Editing a minibinder against an archaeal toxin-antitoxin protein

The target is the cytotoxic translational repressor of a toxin-antitoxin stability system from Methanoregula sp., possibly one domain of it.

Target sequence: MPYRVLIPHHAKKQLRDIPREFASRILDALEGFAQDLDYARWDVRKVRDSPKHQPRYRLRSGDYRVTLLIAHTTLIIEVISVRRRKGNLKY

Starting binder: QDDDTEWIISPYEENGELKFRLLIITEEPDGDKSTTYYLNADELIEFIKSHKDDFSEKDYKNMIKDVKKKVELFDKIKVEDLELIDVVEQ

Predicted structure:
Amino acid sequence: MPYRVLIPHHAKKQLRDIPREFASRILDALEGFAQDLDYARWDVRKVRDSPKHQPRYRLRSGDYRVTLLIAHTTLIIEVISVRRRKGNLKY
Amino acid sequence: QDDDTEWIISPYEENGELKFRLLIITEEPDGDKSTTYYLNADELIEFIKSHKDDFSEKDYKNMIKDVKKKVELFDKIKVEDLELIDVVEQ
Repeated sequence: MPYRVLIPHHAKKQLRDIPREFASRILDALEGFAQDLDYARWDVRKVRDSPKHQPRYRLRSGDYRVTLLIAHTTLIIEVISVRRRKGNLKY
Repeated sequence: QDDDTEWIISPYEENGELKFRLLIITEEPDGDKSTTYYLNADELIEFIKSHKDDFSEKDYKNMIKDVKKKVELFDKIKVEDLELIDVVEQ
């Protein structure tokens, strides 16, 4: 199991603000992705034009999008944000 | 309005100065696209103000409040800890 999922306080709060069953699916997907890093299996896609040295990825789970930073040198997948896709412009 | 766009603001330190990375992600039919800006606090606040009408009043006020709070705390708290501070009120 080479990668660990890091969920900082802000992202934990975002997860607590969504229905429990959807948050659980997101967490299961994050752990599964951390175990095998299979982008297609876990529906993880690179965000185009993100910074070259810190590319961003999005994991899709139903209506939810999880923005990730993947640090291959430290083997950490950091959760940057968790949001429902049907929002307008979001902060 | 119809686009699914997200702004992510992350503090960082460069040569002892507090700066912000603004990542703007838009979901397009063929995938997600982003633009990244590297701004000091004054530049970021002006950028947010120039887009005031693109946000709900709550989100606009929360963005400004968050930036100002991190500026206030910068000399007291390490940058990595600034990202952990949640200034959004329920």

All structures, and every verdict on whether an edit strengthens, weakens or preserves binding, are computed rather than measured.

1. What does D4R/R21D/D59K/M63Y do to the starting binder? The variant underperforms in silico, so the start remains the current lead. Binder Asp21 turns a repulsion with target Arg56 into a salt bridge, but helix positions 59 and 63 stop packing against target Tyr91, and the new Lys59 lies near target Arg83. The binder shifts and loses backbone hydrogen bonds to target Lys90, losses that may outweigh the new bridge.

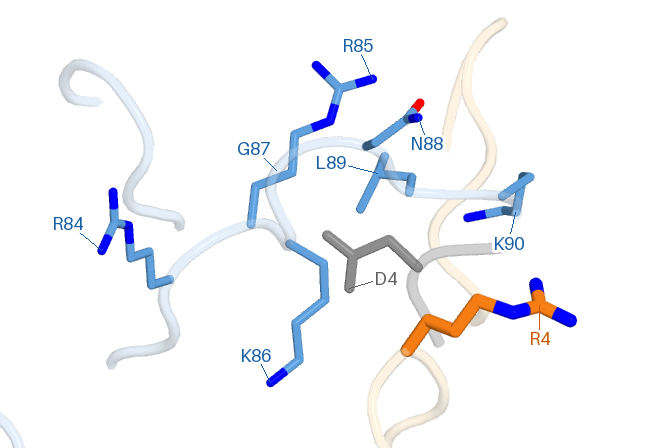
D4R beside target Arg85, Lys86 and Leu89, with the old side chain gray, the new one orange and target residues blue. Dashes in these pictures mark polar contacts in a single prediction; the text counts only contacts that most of the models share.

2. How does T5P/E27K/K33Q fare? It is predicted to bind far more weakly, with no reliable placement on the target. Binder Glu27 had paired with target Arg65 and Arg85, which would probably repel a lysine. Proline may also distort the first strand, where binder Thr5 had a backbone hydrogen bond to target Lys90.

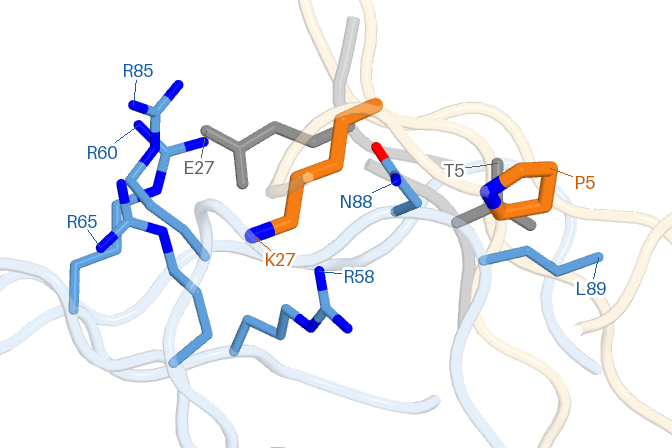
E27K and T5P, laid onto the earlier pose, near target Arg65, Arg85 and Leu89.

3. What comes of E6Y/L23F/F55E? The predicted effect is strongly negative, and the binding arrangement becomes uncertain. Tyrosine cannot reproduce the salt bridges from binder Glu6 to target Arg58 and Arg83, while glutamate is a poor substitute for binder Phe55 against target Leu89. Extra bulk at binder position 23 could also contribute.

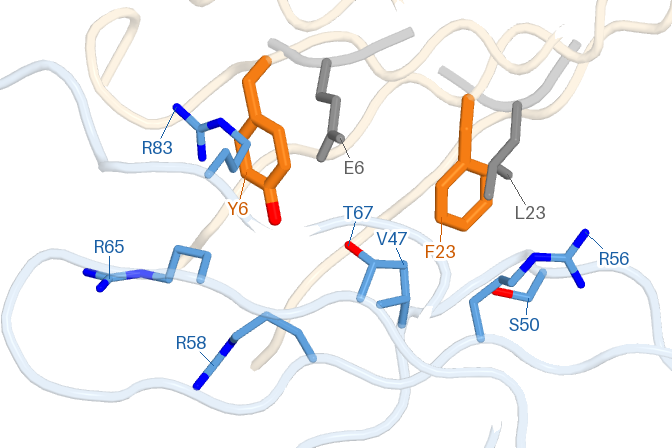
E6Y and L23F with target Arg56, Arg58 and Arg83.

4. And D4W/W7E/L23Q? This variant underperforms badly in silico, yielding no trustworthy complex. Binder Trp7 and Leu23, which lay against target Leu89 and Arg56 respectively, both turn polar, and an acid beside target Arg85 disappears. Any of these could be responsible.

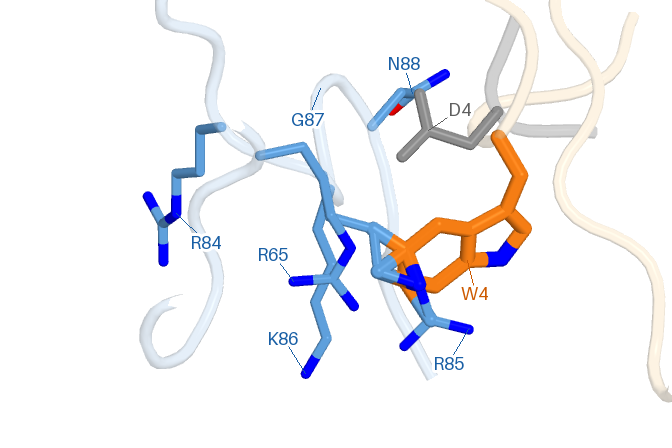
D4W beside target Arg84, Arg85 and Lys86.

5. What is the effect of S10E/R21Q/S34A/V88T? It is predicted to be beneficial, and the variant becomes the current lead. Binder Gln21 hydrogen-bonds to target Arg56, where two arginines had faced each other. Binder Ala34 gives up serine's side-chain hydrogen bonds but keeps the backbone link to target Arg48 and rests against Ser50. Reduced repulsion is a plausible cause, though no edit is isolated.

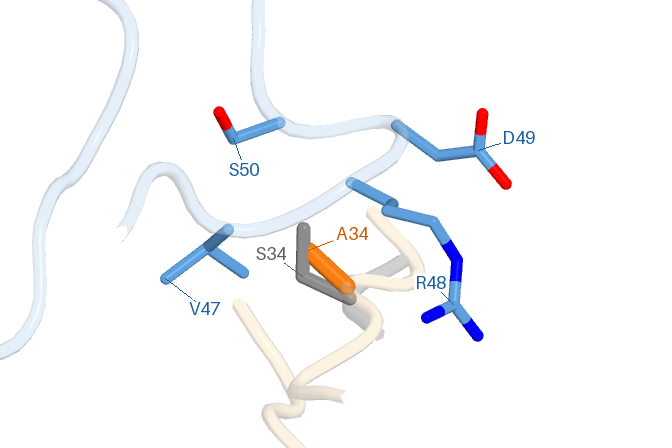
S34A alongside target Arg48, Asp49 and Ser50.

6. How does A34H/F55W/D66T compare? Predicted binding is much weaker, and no dependable complex emerges. Histidine may crowd the spot where the binder's third strand pairs with the backbone of target Arg48. The other edits alter residues that met target Leu89 and Tyr91, so the cause remains open.

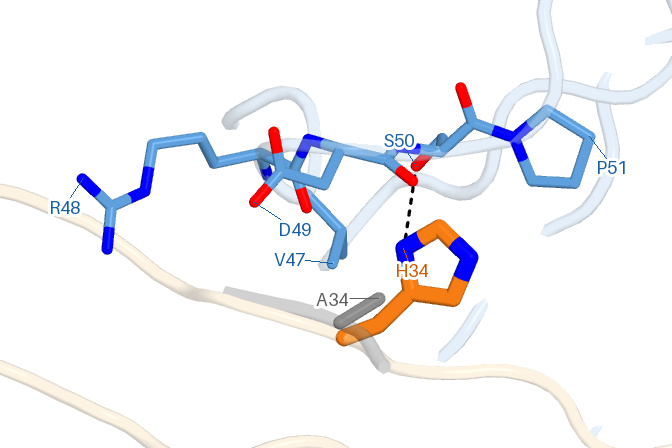
A34H next to target Arg48, Ser50 and Pro51.

7. What happens with E10K/Y38F/D54G? The predicted effect is negative. Binder Lys10 hydrogen-bonds to target Gln54 but brings positive charge close to target Arg56. That repulsion may outweigh the gains, which include a backbone hydrogen bond from binder Gly54 to target Leu89.

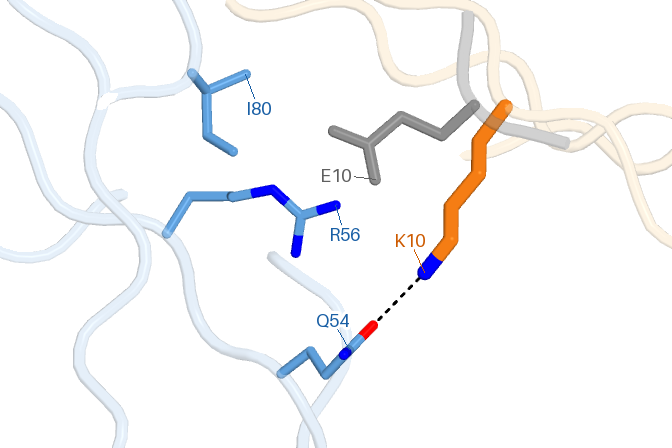
E10K among target Gln54, Arg56 and Ile80.

8. What does L23Q do alone? It underperforms the current lead in silico. On the binder's second strand, Gln23 still lies against target Arg56 and even adds a hydrogen bond, so the contacts do not explain the decline. Leucine may better suit the arginine's hydrocarbon stem, and costs less to remove from water.

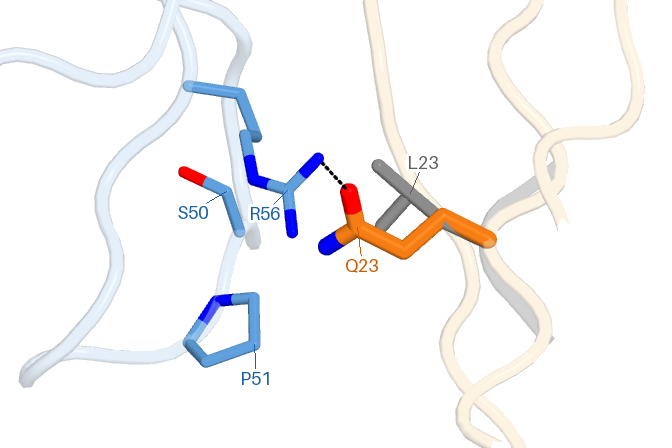
L23Q with target Ser50, Pro51 and Arg56.

9. How does D3P/E28L/K33V turn out? It is predicted to bind more tightly and takes over as the current lead. Binder Val33 settles against target Arg48 and Asp49, which lysine only grazed, although Leu28 forfeits a salt bridge to that arginine. Valine's preference for strands and the removal of a positive charge may help, but the three edits cannot be separated.

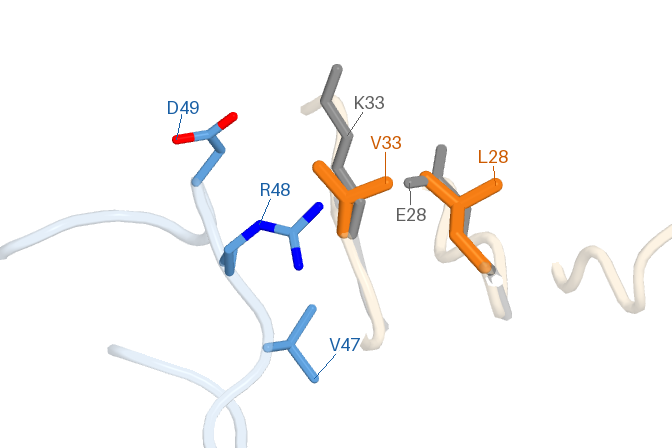
K33V and E28L beside target Val47, Arg48 and Asp49.

10. What about M63L? The edit is predicted to be neutral and is not kept. This helix position loses its packing against target Tyr91, and the binder shifts. Target Arg83 trades a salt bridge with binder Glu6 for one with binder Asp4, so gains and losses may cancel.

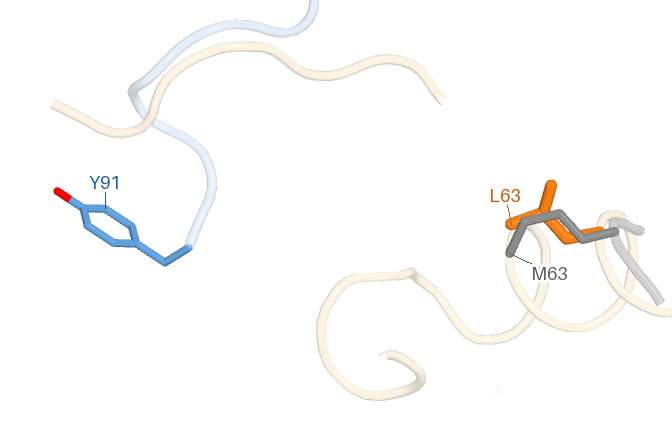
M63L and target Tyr91.

11. What follows from I25E? It is predicted to be strongly deleterious, leaving no credible bound arrangement. Binder Ile25, on the second strand, had nestled against target Val47 and Arg58. An acid might seem to suit the arginine, but this site apparently needs a nonpolar side chain.

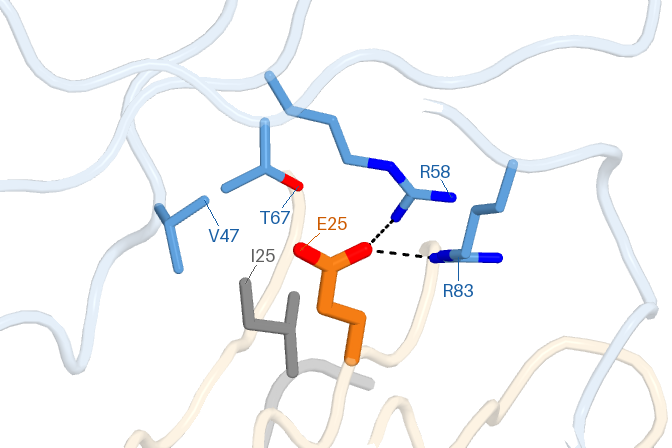
I25E facing target Val47, Arg58 and Thr67.

12. How does the binder respond to E6K/D30Y/V33A/D59S? It underperforms severely in silico and cannot be placed with confidence. Three acids vanish, including binder Glu6 and Asp30, which formed salt bridges with target Arg58, Arg83 and Arg48. Reversing the charge at position 6 probably adds repulsion to the lost attraction.

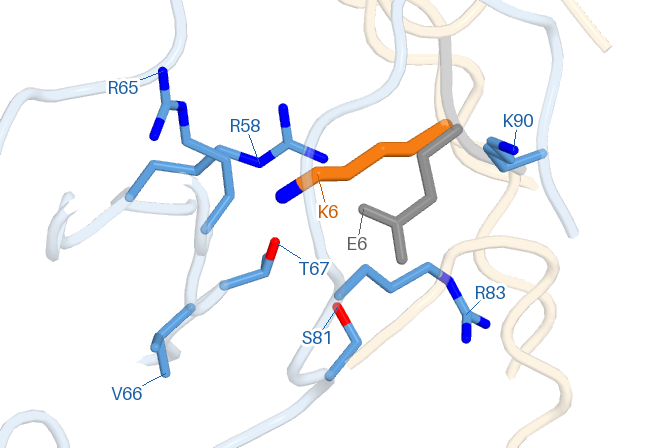
E6K, laid onto the earlier pose, near target Arg58, Ser81 and Arg83.

13. What does D86S bring? The predicted effect is positive, making this the current lead. Ser86, on the binder's fourth strand, only brushes target Gln14 and Ser81, but the binder repositions. Its Glu83 hydrogen-bonds to target His9, its Leu84 meets target His10 and its Asp4 pairs with target Arg83, while backbone bonds to target Lys90 are lost. The benefit seems to come from this rearrangement.

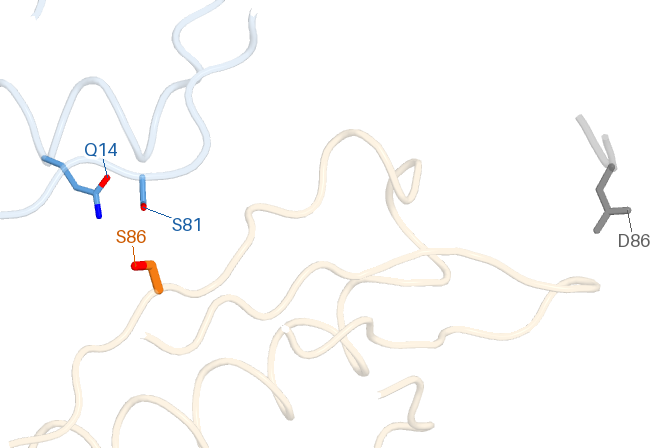
D86S near target Gln14 and Ser81, with the old binder laid onto the new pose.

14. How does I25N perform? It is predicted to bind far more weakly. Binder Asn25 stays against target Arg58 but loses Val47, and the shifted binder gives up contacts with target His9 and His10 and a salt bridge to Arg83. Together with I25E, this suggests that position 25 needs hydrophobic packing, since even an uncharged polar residue is costly.

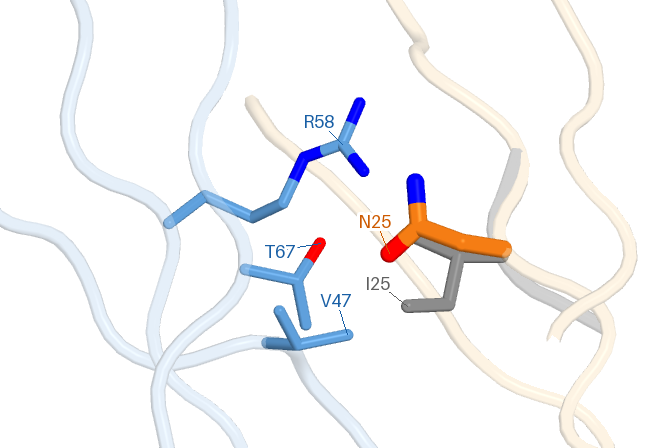
I25N with target Val47, Arg58 and Thr67.

15. Where does D4E leave things? Predicted binding is about unchanged, and the current lead keeps Asp4. The longer acid preserves this loop's contacts with target Arg85 and Lys86 but loses the salt bridge to target Arg83, suggesting that this bridge alone is dispensable.

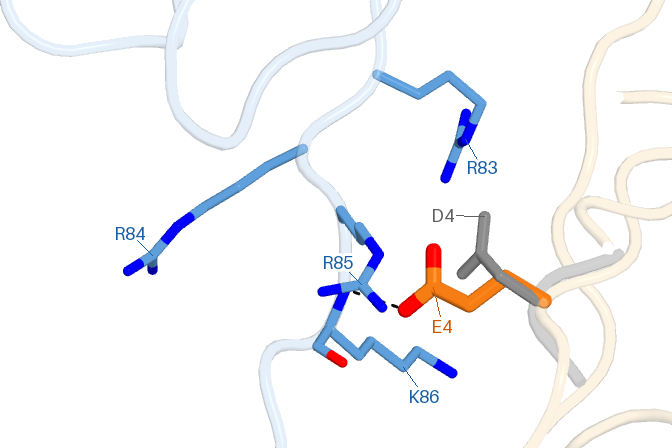
D4E beside target Arg83, Arg85 and Lys86.

16. What results from Q21D/E27Y/L84H? The variant underperforms by a wide margin in silico. Binder Asp21 gains a salt bridge to target Arg56, but binder Tyr27 exchanges one with target Arg65 for packing and a hydrogen bond to Arg58. Binder positions 83 and 84 also lose contacts with target His9 and His10. Either loss could matter, and Asp21 is not tested alone.

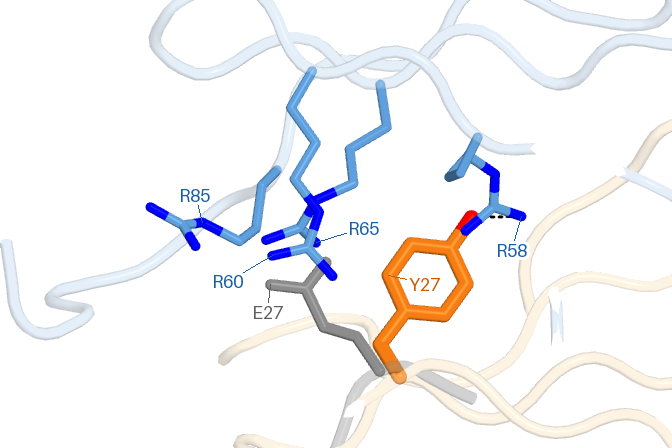
E27Y among target Arg58, Arg60, Arg65 and Arg85.

17. And P3F/I77G/L84T? This variant outperforms the current lead in silico and replaces it. All three edits lie in binder loops: Phe3 only skims target Lys86, Gly77 has no lasting contact, and Thr84 keeps target His10 while releasing target Ile80. These contacts do not account for the gain.

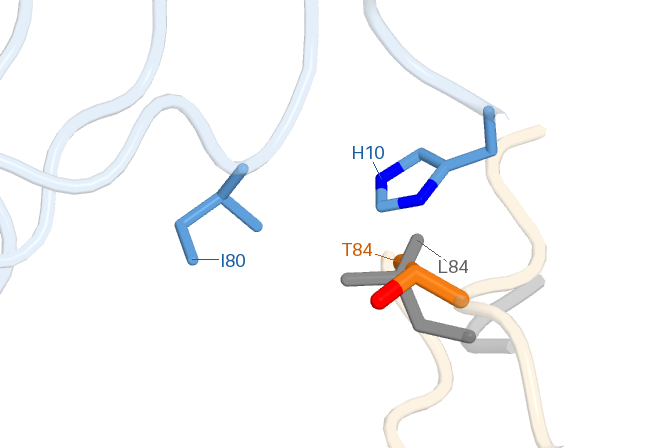
L84T with target His10 and Ile80.

18. What does E10M/E27N/T88A do? The combination is predicted to be deleterious. Binder Glu10 had a salt bridge with target Arg56, binder Glu27 had bridges with target Arg60, Arg65 and Arg85, and binder Thr88 hydrogen-bonded to target Arg83. The replacements keep none of these bonds, probably leaving a poorer match to the basic surface.

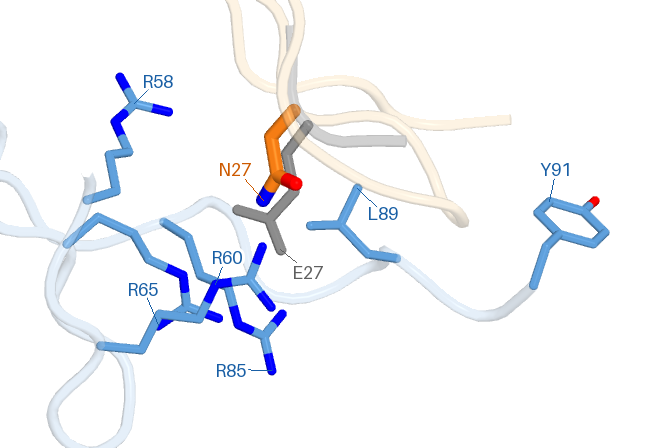
E27N near target Arg60, Arg65, Arg85 and Leu89.

19. How does E6Y/G31L/T84S fare? Its predicted effect is large and negative, so it is not kept. Binder Tyr6 lies against target Arg58 and Arg83 but loses glutamate's salt bridge to the former and hydrogen bond to target Ser81. Binder Leu31 meets target Arg48, whose bridge to binder Asp30 disappears. Added packing apparently cannot replace these charge pairs.

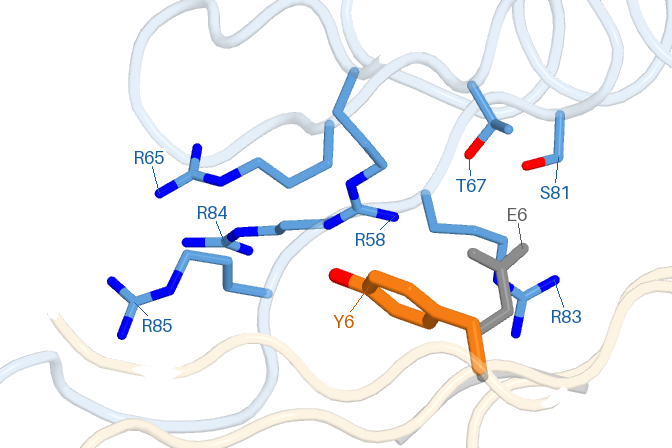
E6Y with target Arg58, Ser81 and Arg83.

The best design overall is variant 17, which combines S10E/R21Q/S34A/V88T, E28L/K33V, D86S and P3F/I77G/L84T, with Phe3 superseding the earlier D3P. It is predicted to bind far more tightly than the start, through a confidently modelled interface.

Final binder: QDFDTEWIIEPYEENGELKFQLLIITELPDGDVATTYYLNADELIEFIKSHKDDFSEKDYKNMIKDVKKKVELFDKGKVEDLETISVTEQ

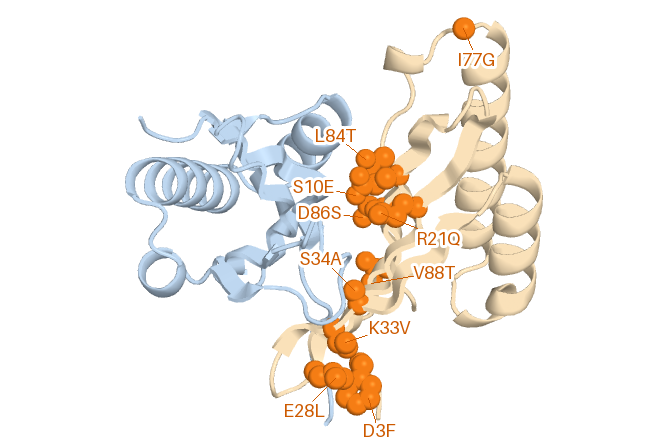
The whole final complex, with the target pale blue, the binder pale orange and side chains that differ from the start as orange spheres.

The predictions favor a binder whose strands and loops offer acids to this arginine-rich target. Binder Glu6 pairs with target Arg58, Glu10 with target Arg56, Glu27 with target Arg60, Arg65 and Arg85, Asp30 with target Arg48, and Asp32 with target Arg58 and Arg60. Among these charges they favor nonpolar side chains: above all binder Ile25 against target Val47 and Arg58, and also binder Leu23 against target Arg56, both supported by single edits.

Around that center, the favored binder has neutral Gln21 beside target Arg56, and Val33 and small Ala34 where its third strand pairs with the backbone of target Arg48. Serine is preferred to aspartate at binder position 86, in a pose that brings binder Glu83 and Thr84 to the target helix bearing His9 and His10. The predictions disfavor polar residues at binder positions 23 and 25 and, on the less direct evidence of combined edits, added positive charge near the target's arginines or aromatic rings in place of binder Glu6 and Glu27.